# Side-chain replacements in a minibinder against a Fusibacter J domain-containing protein

The target is a J domain-containing protein from Fusibacter, possibly a single domain of it.

Target sequence: MNKMELVKKLRQLKKQEIAIRFNYRPRPEGMALVWDQFFSADQRSNQVAYPLTALIDMSHEDRKEVFICYFFAVYHQHYKENGLPLTQLFDPVHLEALGLVAPVTEAQIKKRFKDLAKVHHPDKGGNSSIFVEILEAYEKLKEKF

Starting binder sequence: MLERILRELFSYFPEYIKLKTTESDDEVELRIDFRFSEKVARPFIRLLRHILENSGLDYSVTVERLSERSFRFIVRIRR

Predicted complex (target, then binder):
């Protein structure tokens, strides 16, 4: 992998970390990235775990393992900051009515409801009792949005 | 729940990490076949322990090194 391709990859990884930890929002002031401990795009920096010169000299397999170490470190940091999705506010009974199992996001619940509503909507010949059940479950879940 | 979190994480590495779940009346067993070196296994086990410690589950973890780039993690969760 040449230097230009590697720098592009490192910048992509940084964007991915920001997306994971901050939901595509700019990182808060003073909040360090795991990326900053692992990498630098500046060839002159040696104050990171994997300087650019070290990454260039690695085999493909070793470089892949470095990126995977970074991936696990990012998710570890994410869970330390945000907790596990195990503390979902959504009632499992209502999730089950939509065919969902925790952990789930608001977006996943909304999408599932829309898909089910298309199939079961009374205006399209769907079963009205199933539609009412799905709607009631969705309304209960929505109380926690 | 734990299985769902792990499956999401492992979906990035389908050729390298395999997850099998076995359930009984009193125990759930998760077998994780992990085809990376010890360098990768260390941050993985730290992440796995963080998830387990914060799950509220009664668990045990067995780690077996099968080769230089092959590990088996067995997580047993008491019901």
């Amino acid at each position: 992998m040449n230097k230009m391709e590697l720098v592009k990859k490192l910048r992509q990884l940084k964007k991915q970390e920001i997306a994971i930890r901050f939901n595509y929002r700019p990182r808060p002031e003073g909040m360090a990235l795991v990326w900053d401990q692992f990498f630098s795009a500046d060839q002159r920096s040696n104050q990171v775990a994997y300087p650019l010169t070290a990454l260039i000299d690695m085999s493909h397999e070793d470089r892949k393992e470095v990126f995977i170490c970074y991936f696990f470190a990012v998710y570890h940091q994410h869970y330390k900051e945000n907790g596990l999705p195990l503390t979902q506010l959504f009632d499992p009974v209502h999730l089950e009515a939509l065919g969902l199992v925790a952990p789930v996001t608001e977006a996943q619940i909304k999408k599932r409801f829309k898909d089910l509503a298309k199939v079961h909507h009374p205006d399209k010949g769907g079963n009205s009792s199933i539609f009412v059940e799905i709607l009631e479950a969705y309304e209960k879940l929505k109380e926690k949005f | 729940m734990l299985e769902r979190i792990l499956r999401e994480l492992f979906s990035y590495f389908p050729e390298y990490i395999k997850l099998k779940t076995t359930e009984s009346d009193d125990e759930v067993e998760l077998r994780i076949d992990f085809r990376f070196s010890e360098k990768v296994a260390r941050p993985f086990i730290r992440l796995l322990r963080h998830i387990l410690e914060n799950s509220g589950l009664d668990y045990s973890v067995t780690v077996e090194r099968l080769s230089e780039r092959s590990f088996r993690f067995i997580v047993r969760i008491r019901r």

All structures and binding outcomes here are computed predictions, and none has been measured in an experiment.

## Trial 1: L47R and R69F

The starting binder is the first working design. Its Leu47, in the second helix, lies against the target's Phe72, Tyr75, His76 and Tyr79, while its loop residue Arg69 forms salt bridges with the target's Asp62 and Glu65.

With L47R and R69F, predicted affinity falls sharply relative to the working design. The variant cannot be placed reliably on the target. Burying a charge among aromatic rings is probably costly, though the lost salt bridges may also matter.

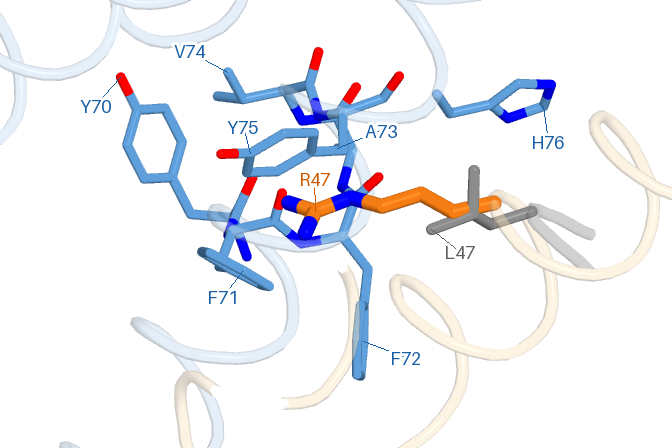
L47R, overlaid on the earlier pose near the target's Phe72, Tyr75 and His76, with the old side chain gray, the new one orange and target residues blue. Here and below, any dashes link polar atoms that lie close in one sampled model; the text goes by what most predictions agree on, which may be fewer bonds.

## Trial 2: F44Y and N54T

In the binder's second helix, Phe44 rests on the target's Phe72, and Asn54 grazes the target's Leu84.

Computationally, the binder carrying F44Y and N54T compares very unfavorably with the working design. No dependable binding geometry emerges. The added hydroxyl at position 44 may lack a partner in nonpolar surroundings, but its effect cannot be separated from that of N54T.

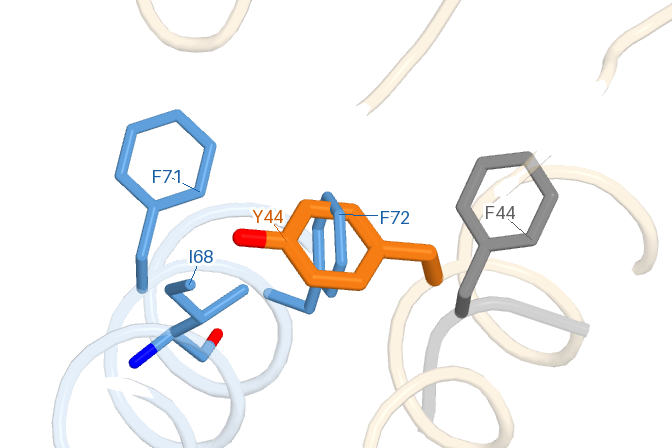
F44Y, overlaid on the earlier pose beside the target's Ile68, Phe71 and Phe72.

## Trial 3: R4E, L9N and Y16R

In the binder's first helix, Arg4 has no lasting target contact, whereas Leu9 meets the target's Phe71 and Tyr75. The binder's loop residue Tyr16 hydrogen-bonds to the target's Lys64.

Predicted binding after these replacements is greatly reduced, and the binder's position becomes uncertain. Asparagine is a poor substitute for leucine against aromatic rings, and arginine could be repelled by the target's lysine.

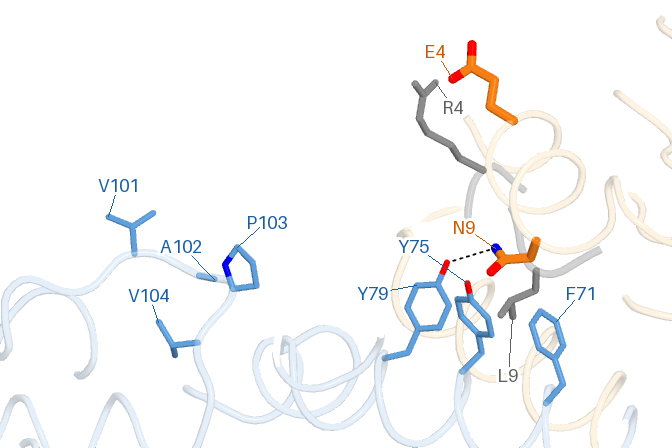
L9N and R4E, with the target's Phe71, Tyr75, Tyr79 and Ala102.

## Trial 4: L2I, L9F and R46Q

The binder's Leu2 makes no consistent target contact, its Leu9 touches the target's Phe71 and Tyr75, and its Arg46 brushes the target's His76.

The predicted effect of this change is a much looser hold, with no trustworthy arrangement of the complex. Position 9 is the likeliest cause because it is the most engaged. Phenylalanine keeps the site hydrophobic, so shape may matter as well.

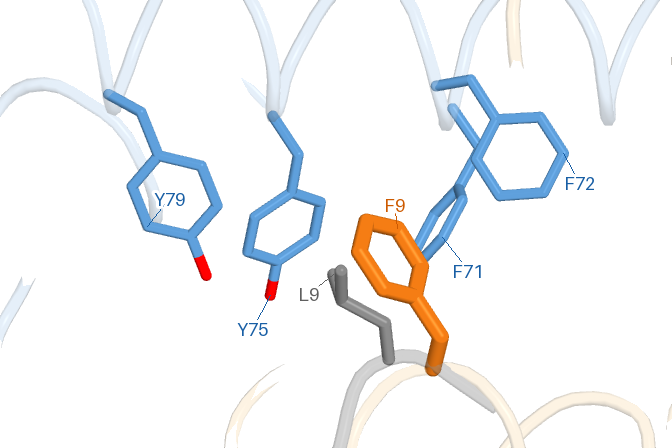
L9F, overlaid on the earlier pose near the target's Phe71, Phe72 and Tyr75.

## Trial 5: F13L and F36H

These replacements lie in binder loops. Phe13 covers the target's Ile68, Phe71 and Phe72, and Phe36 leans on the target's Ile68.

Once F13L and F36H are introduced, the modelled interaction weakens. The binder's Leu13 no longer reaches the target's Phe71, while its His36 touches the target's Glu65 and Ile68. Nearby, the binder's Ser37 loses its backbone hydrogen bond to Glu65, and its Lys39 leaves the target's Cys69. Reduced nonpolar coverage and a disturbed loop could both contribute.

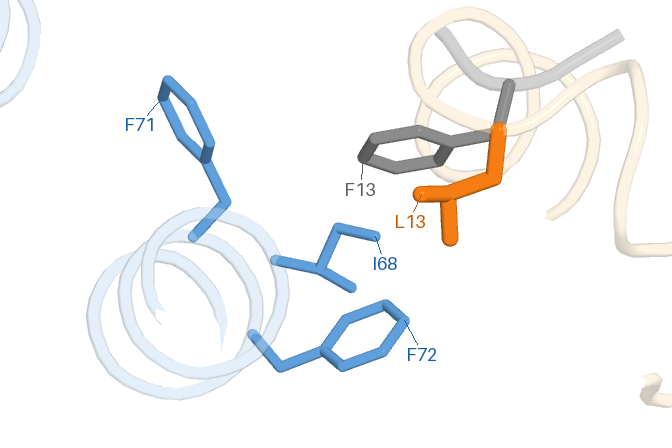
F13L beside the target's Ile68, Phe71 and Phe72.

## Trial 6: M1I, F13N and V40S

The binder's Met1 touches the target's Leu86, and its Phe13 covers the target's Ile68, Phe71 and Phe72. Its Val40, in the second helix, nestles among the target's Glu65, Ile68, Cys69 and Phe72.

Against the working design, predicted affinity drops steeply with these replacements. No convincing complex forms in the prediction. Small polar side chains at positions 13 and 40 probably leave this hydrophobic patch poorly covered.

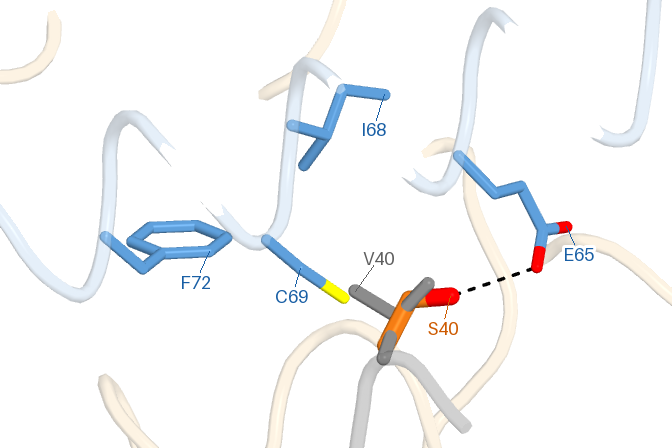
V40S among the target's Glu65, Ile68, Cys69 and Phe72.

## Trial 7: E8F and P43A

The binder's Glu8, in the first helix, has no stable target contact. Its Pro43, within the second helix, touches the target's Cys69.

Computationally, the binder carrying E8F and P43A binds more favorably than the working design. The new Phe8 reaches the target's Tyr75, Leu89, Pro92 and Ala102, apparently filling an unused hydrophobic pocket. The binder's Ala43 keeps the target's Cys69 and adds Phe72, and it may also steady the helix by restoring the backbone hydrogen-bond donor that proline lacks. Either replacement could account for the gain, and both enter the working design.

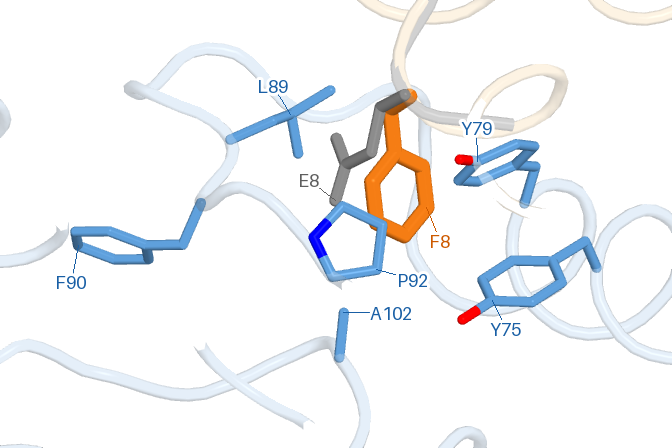
E8F near the target's Tyr75, Leu89, Pro92 and Ala102, with the old binder overlaid on the new pose.

## Trial 8: R4N and L9A

The binder's Arg4 now skims the target's Leu86, Thr87 and Leu89, and its Leu9 still meets the target's Phe71 and Tyr75.

After R4N and L9A, predicted binding is severely reduced, and the binder has no well-defined placement. Alanine suits a helix but is probably too short to fill the space leucine occupies against those rings.

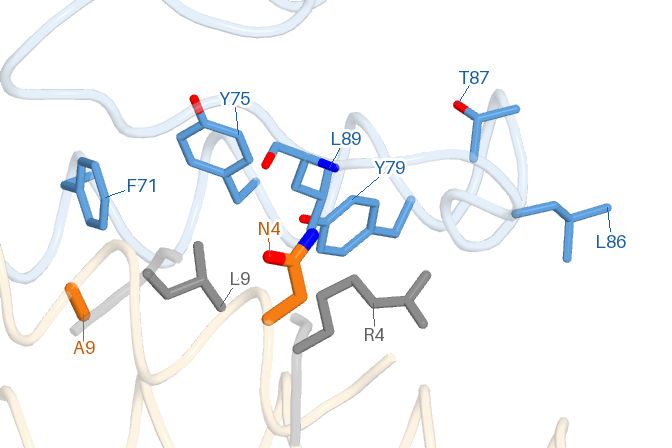
R4N and L9A, overlaid on the earlier pose with the target's Phe71, Tyr75, Leu86 and Leu89.

## Trial 9: A43L, L47Y and R69A

The binder's Ala43 sits against the target's Cys69 and Phe72, and its Leu47 against the target's Phe72, Tyr75, His76 and Tyr79. Its Arg69 pairs with the target's Asp62 and Glu65.

This change gives a far looser predicted hold and leaves the binding geometry unresolved. Enlarging side chains on successive helical turns may crowd the target's Phe72, while alanine cannot maintain the salt bridges.

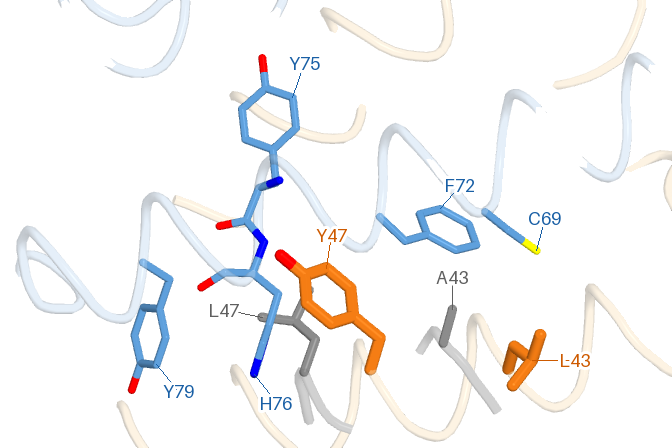
L47Y and A43L facing the target's Cys69, Phe72, Tyr75, His76 and Tyr79.

## Trial 10: R4Q, F36L and H50L

The binder's Arg4 skims the target's Leu86, Thr87 and Leu89, and its Phe36 touches the target's Glu65 and Ile68. Its His50, in the second helix, lies against the target's His76, Tyr79 and Lys80.

Once these replacements are introduced, the modelled interaction strengthens. The binder's Gln4 only brushes the target's Leu89, and each new leucine keeps its predecessor's partners. The binder's Glu15 gains a salt bridge to the target's Lys64 as its Tyr16 loses the hydrogen bond there, and its Arg46 settles against the target's His76. Leucine at position 50 favors a helix and may be easier to bury than histidine, but no replacement can be credited alone. All three join the working design.

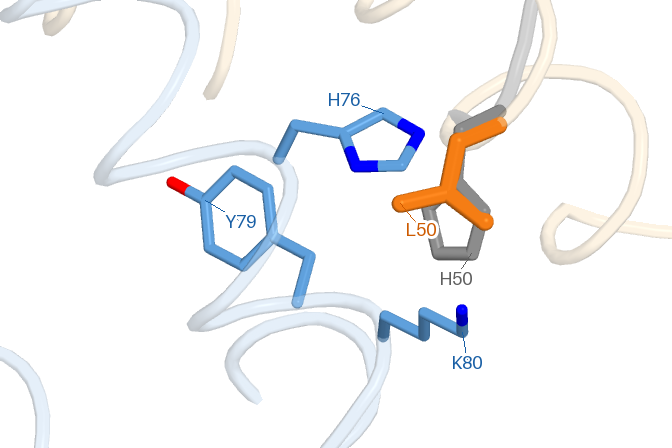
H50L beside the target's His76, Tyr79 and Lys80.

## Trial 11: L9R and E15D

The binder's Leu9 contacts the target's Phe71 and Tyr75, and its loop residue Glu15 pairs with the target's Lys64.

Predicted affinity with L9R and E15D is far below that of the working design. The binder's Arg9 abandons those rings to touch and hydrogen-bond with the target's Tyr79, and its shorter Asp15 loses the salt bridge. The binder's Ile5 and Phe8 also lose contacts. Although its Phe10 reaches the target's Phe72 and its Tyr16 regains a hydrogen bond to Lys64, these seem poor compensation for an unsettled first helix.

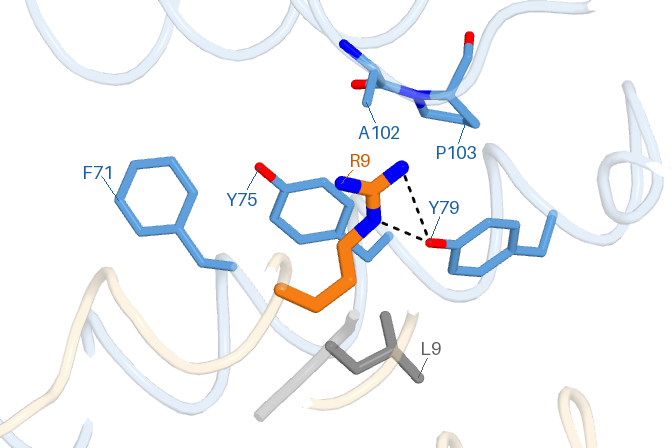
L9R with the target's Phe71, Tyr75 and Tyr79.

## Trial 12: F8Y, A43L and I51Q

The binder's Phe8 sits among the target's Tyr75, Leu89, Pro92 and Ala102. Its Ala43 meets the target's Cys69 and Phe72, and its Ile51 the target's Tyr79 and Leu84.

Computationally, this variant binds much less favorably than the working design, without a credible docked position. It adds polar groups at two hydrophobic sites and bulk at position 43, any of which could be responsible.

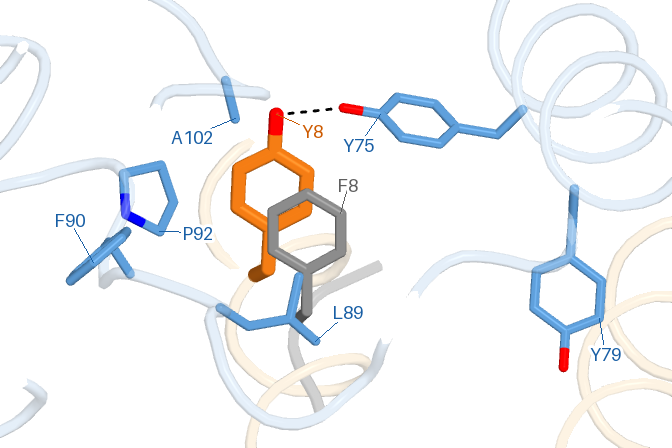
F8Y among the target's Tyr75, Leu89, Pro92 and Ala102.

## Trial 13: A43I and S55F

In the binder's second helix, Ala43 contacts the target's Cys69 and Phe72, while Ser55 only grazes the target's Leu84.

Predicted binding after A43I and S55F is reduced. The binder's Ile43 adds the target's Ala73, its Phe55 rests on Leu84, and its Ile17 reaches Phe72. However, its Val40 loses the target's Ile68. These contacts do not readily explain the decline, though extra bulk at position 43 may shift the helix.

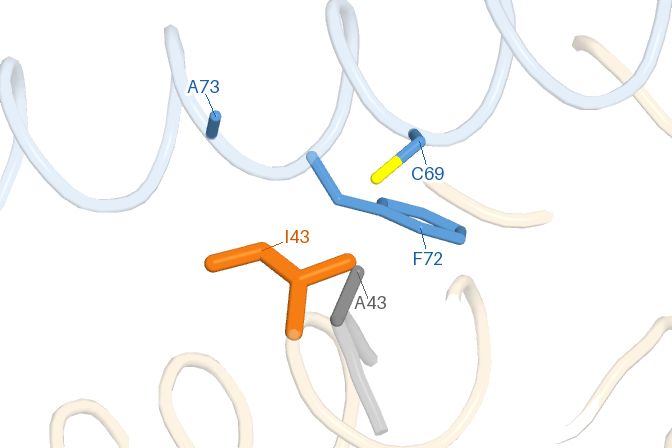
A43I against the target's Cys69, Phe72 and Ala73.

## Trial 14: I5M, F44Y and R69E

The binder's Ile5, in the first helix, touches the target's Tyr79, Leu84 and Pro85. Its Phe44 rests on the target's Phe72, and its Arg69 pairs with the target's Glu65.

The computed effect of this change is a much looser hold. The binder's Met5 trades the target's Leu84 for Leu89, and its Tyr44 stays on Phe72. Its Glu69 now puts a negative charge beside the target's Glu65, probably turning attraction into repulsion. The binder's Leu9 also loses its aromatic partners, and its Lys39 leaves the target's Cys69.

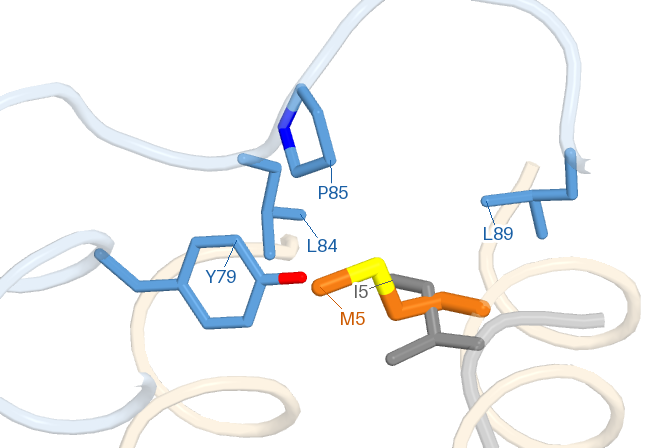
I5M near the target's Tyr79, Leu84, Pro85 and Leu89.

## Trial 15: F13Y, S37D and F44H

The binder's Phe13 covers the target's Ile68, Phe71 and Phe72, with its Phe44 also touching Phe72. Its loop residue Ser37 hydrogen-bonds to the target's Glu65, partly through the backbone.

Once these replacements are introduced, the predicted interaction weakens drastically, and the binder's location is unclear. More polar rings probably suit the patch around the target's Phe72 poorly, and aspartate could repel its Glu65.

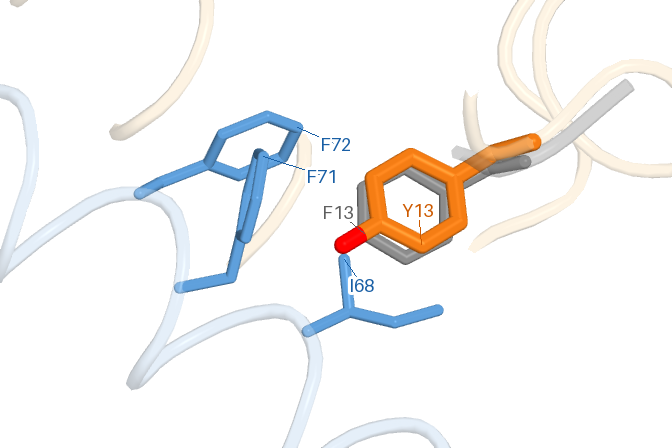
F13Y, overlaid on the earlier pose by the target's Ile68, Phe71 and Phe72.

## Trial 16: I5K and L9I

The binder's Ile5 contacts the target's Tyr79, Leu84 and Pro85. One turn along, its Leu9 meets the target's Phe71 and Tyr75.

Relative to the working design, predicted affinity decreases greatly with I5K and L9I. The binder's Lys5 merely skims the target's Leu86 and Leu89, its Ile9 shifts to Phe72, and its Phe8 loses Ala102. A charge at position 5 and altered branching at position 9 may together unseat the helix.

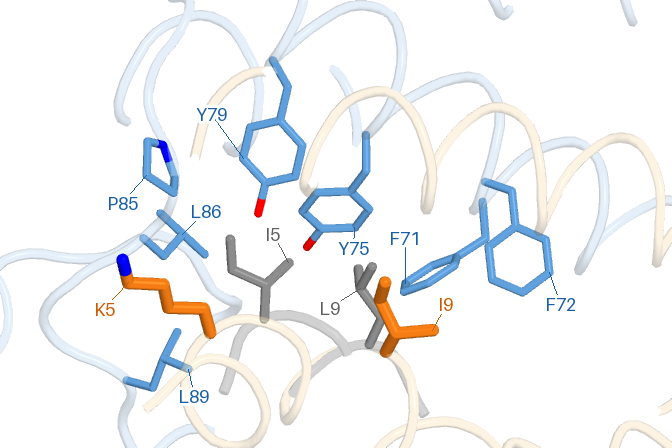
I5K and L9I with the target's Phe71, Phe72, Tyr75, Tyr79, Leu86 and Leu89.

## Trial 17: V40A and R46S

The binder's Val40 fits among the target's Glu65, Ile68, Cys69 and Phe72, and its Arg46 lies along the target's His76.

Computationally, the binder carrying V40A and R46S compares unfavorably with the working design. Its Ala40 loses the target's Ile68 and only brushes the other partners, and its Lys39 leaves Cys69. The binder's Ser46 hydrogen-bonds to the target's His76, but this apparently cannot offset the lost packing.

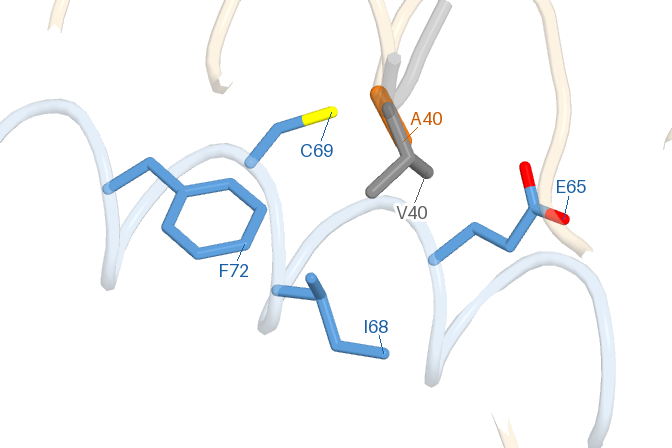
V40A among the target's Glu65, Ile68, Cys69 and Phe72.

## Trial 18: F8T, L9F and E15Y

The binder's Phe8 contacts the target's Tyr75, Leu89, Pro92 and Ala102. Its Leu9 meets the target's Phe71 and Tyr75, and its Glu15 pairs with the target's Lys64.

Binding after these replacements is predicted to decline. The binder's Thr8 retains only the target's Leu89, its Tyr15 finds no lasting partner, and its Ile5 leaves Tyr79. Its Phe9 keeps leucine's partners and adds the target's Phe72, so a ring can fit here in this setting. The vacated pocket and missing salt bridge may outweigh that added contact.

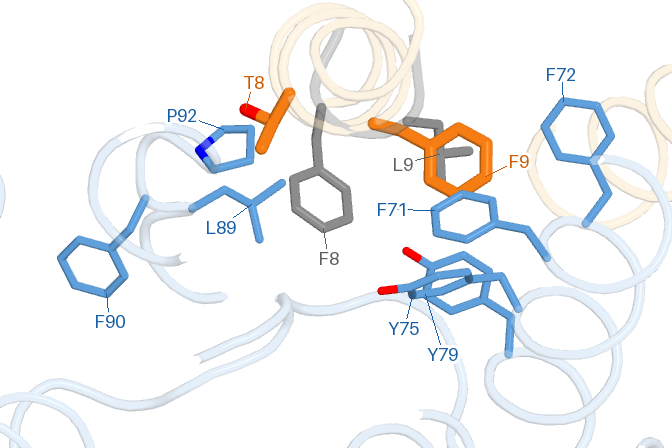
F8T and L9F near the target's Phe71, Phe72, Tyr75, Leu89 and Pro92.

## Trial 19: F8W, L36V and S37E

The binder's Phe8 occupies the pocket formed by the target's Tyr75, Leu89, Pro92 and Ala102. Its Leu36 touches the target's Glu65 and Ile68, and its Ser37 hydrogen-bonds to that glutamate.

This change loosens the predicted hold considerably. The binder's Trp8 loses the target's Pro92, and its Val36 loses Ile68. Its Glu37 keeps the backbone hydrogen bond but brings a negative charge near the target's Glu65. The binder's Ile5, Leu9 and Lys39 also shed contacts. Repulsion and an oversized ring are both plausible causes.

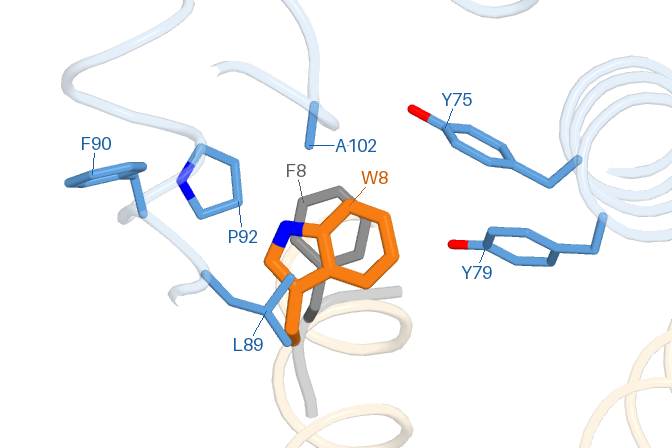
F8W among the target's Tyr75, Leu89, Pro92 and Ala102.

## The final design

The best design is the one from trial 10, carrying R4Q, E8F, F36L, P43A and H50L. It is predicted to bind far better than the starting binder, and its interface is modelled with confidence.

Final binder sequence: MLEQILRFLFSYFPEYIKLKTTESDDEVELRIDFRLSEKVARAFIRLLRLILENSGLDYSVTVERLSERSFRFIVRIRR

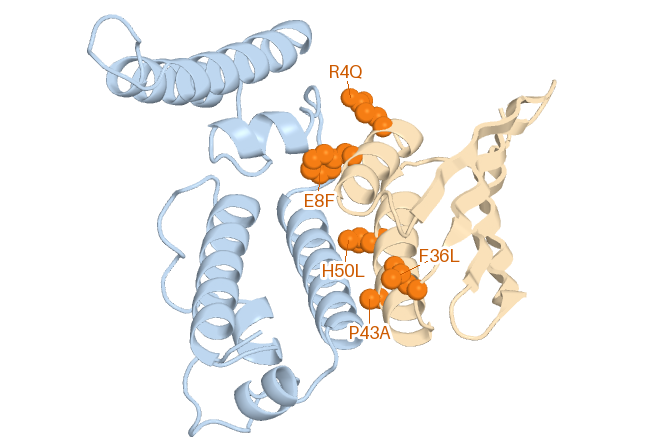
The whole final complex, with the target pale blue, the binder pale orange and side chains that differ from the start as orange spheres.

## What this target wants from a binder

The predictions favor close hydrophobic coverage of the target's helical face from Ile68 to Tyr79, extending into the pocket beside its Leu89 and Pro92. Because every trial combines replacements, preferences at single positions remain inferences.

In and just after the binder's first helix, the favored side chains are isoleucine at 5, phenylalanine at 8, leucine at 9 and phenylalanine at 13. Every variant altering Leu9 is predicted to bind less well, as are those with threonine, tyrosine or tryptophan in place of Phe8.

The binder's second helix appears to need valine at 40, a small alanine at 43, phenylalanine at 44, leucine at 47 and 50, and isoleucine at 51, with leucine at 36 in the preceding loop. At the rim, the predictions favor the binder's Glu15 opposite the target's Lys64, and its Ser37 and Arg69 opposite the target's Glu65.

They argue against polar or charged groups in the hydrophobic center, extra bulk at binder position 43, a smaller side chain at 40, and acidic residues near the target's Glu65. Added contacts seem to help only when the existing packing survives.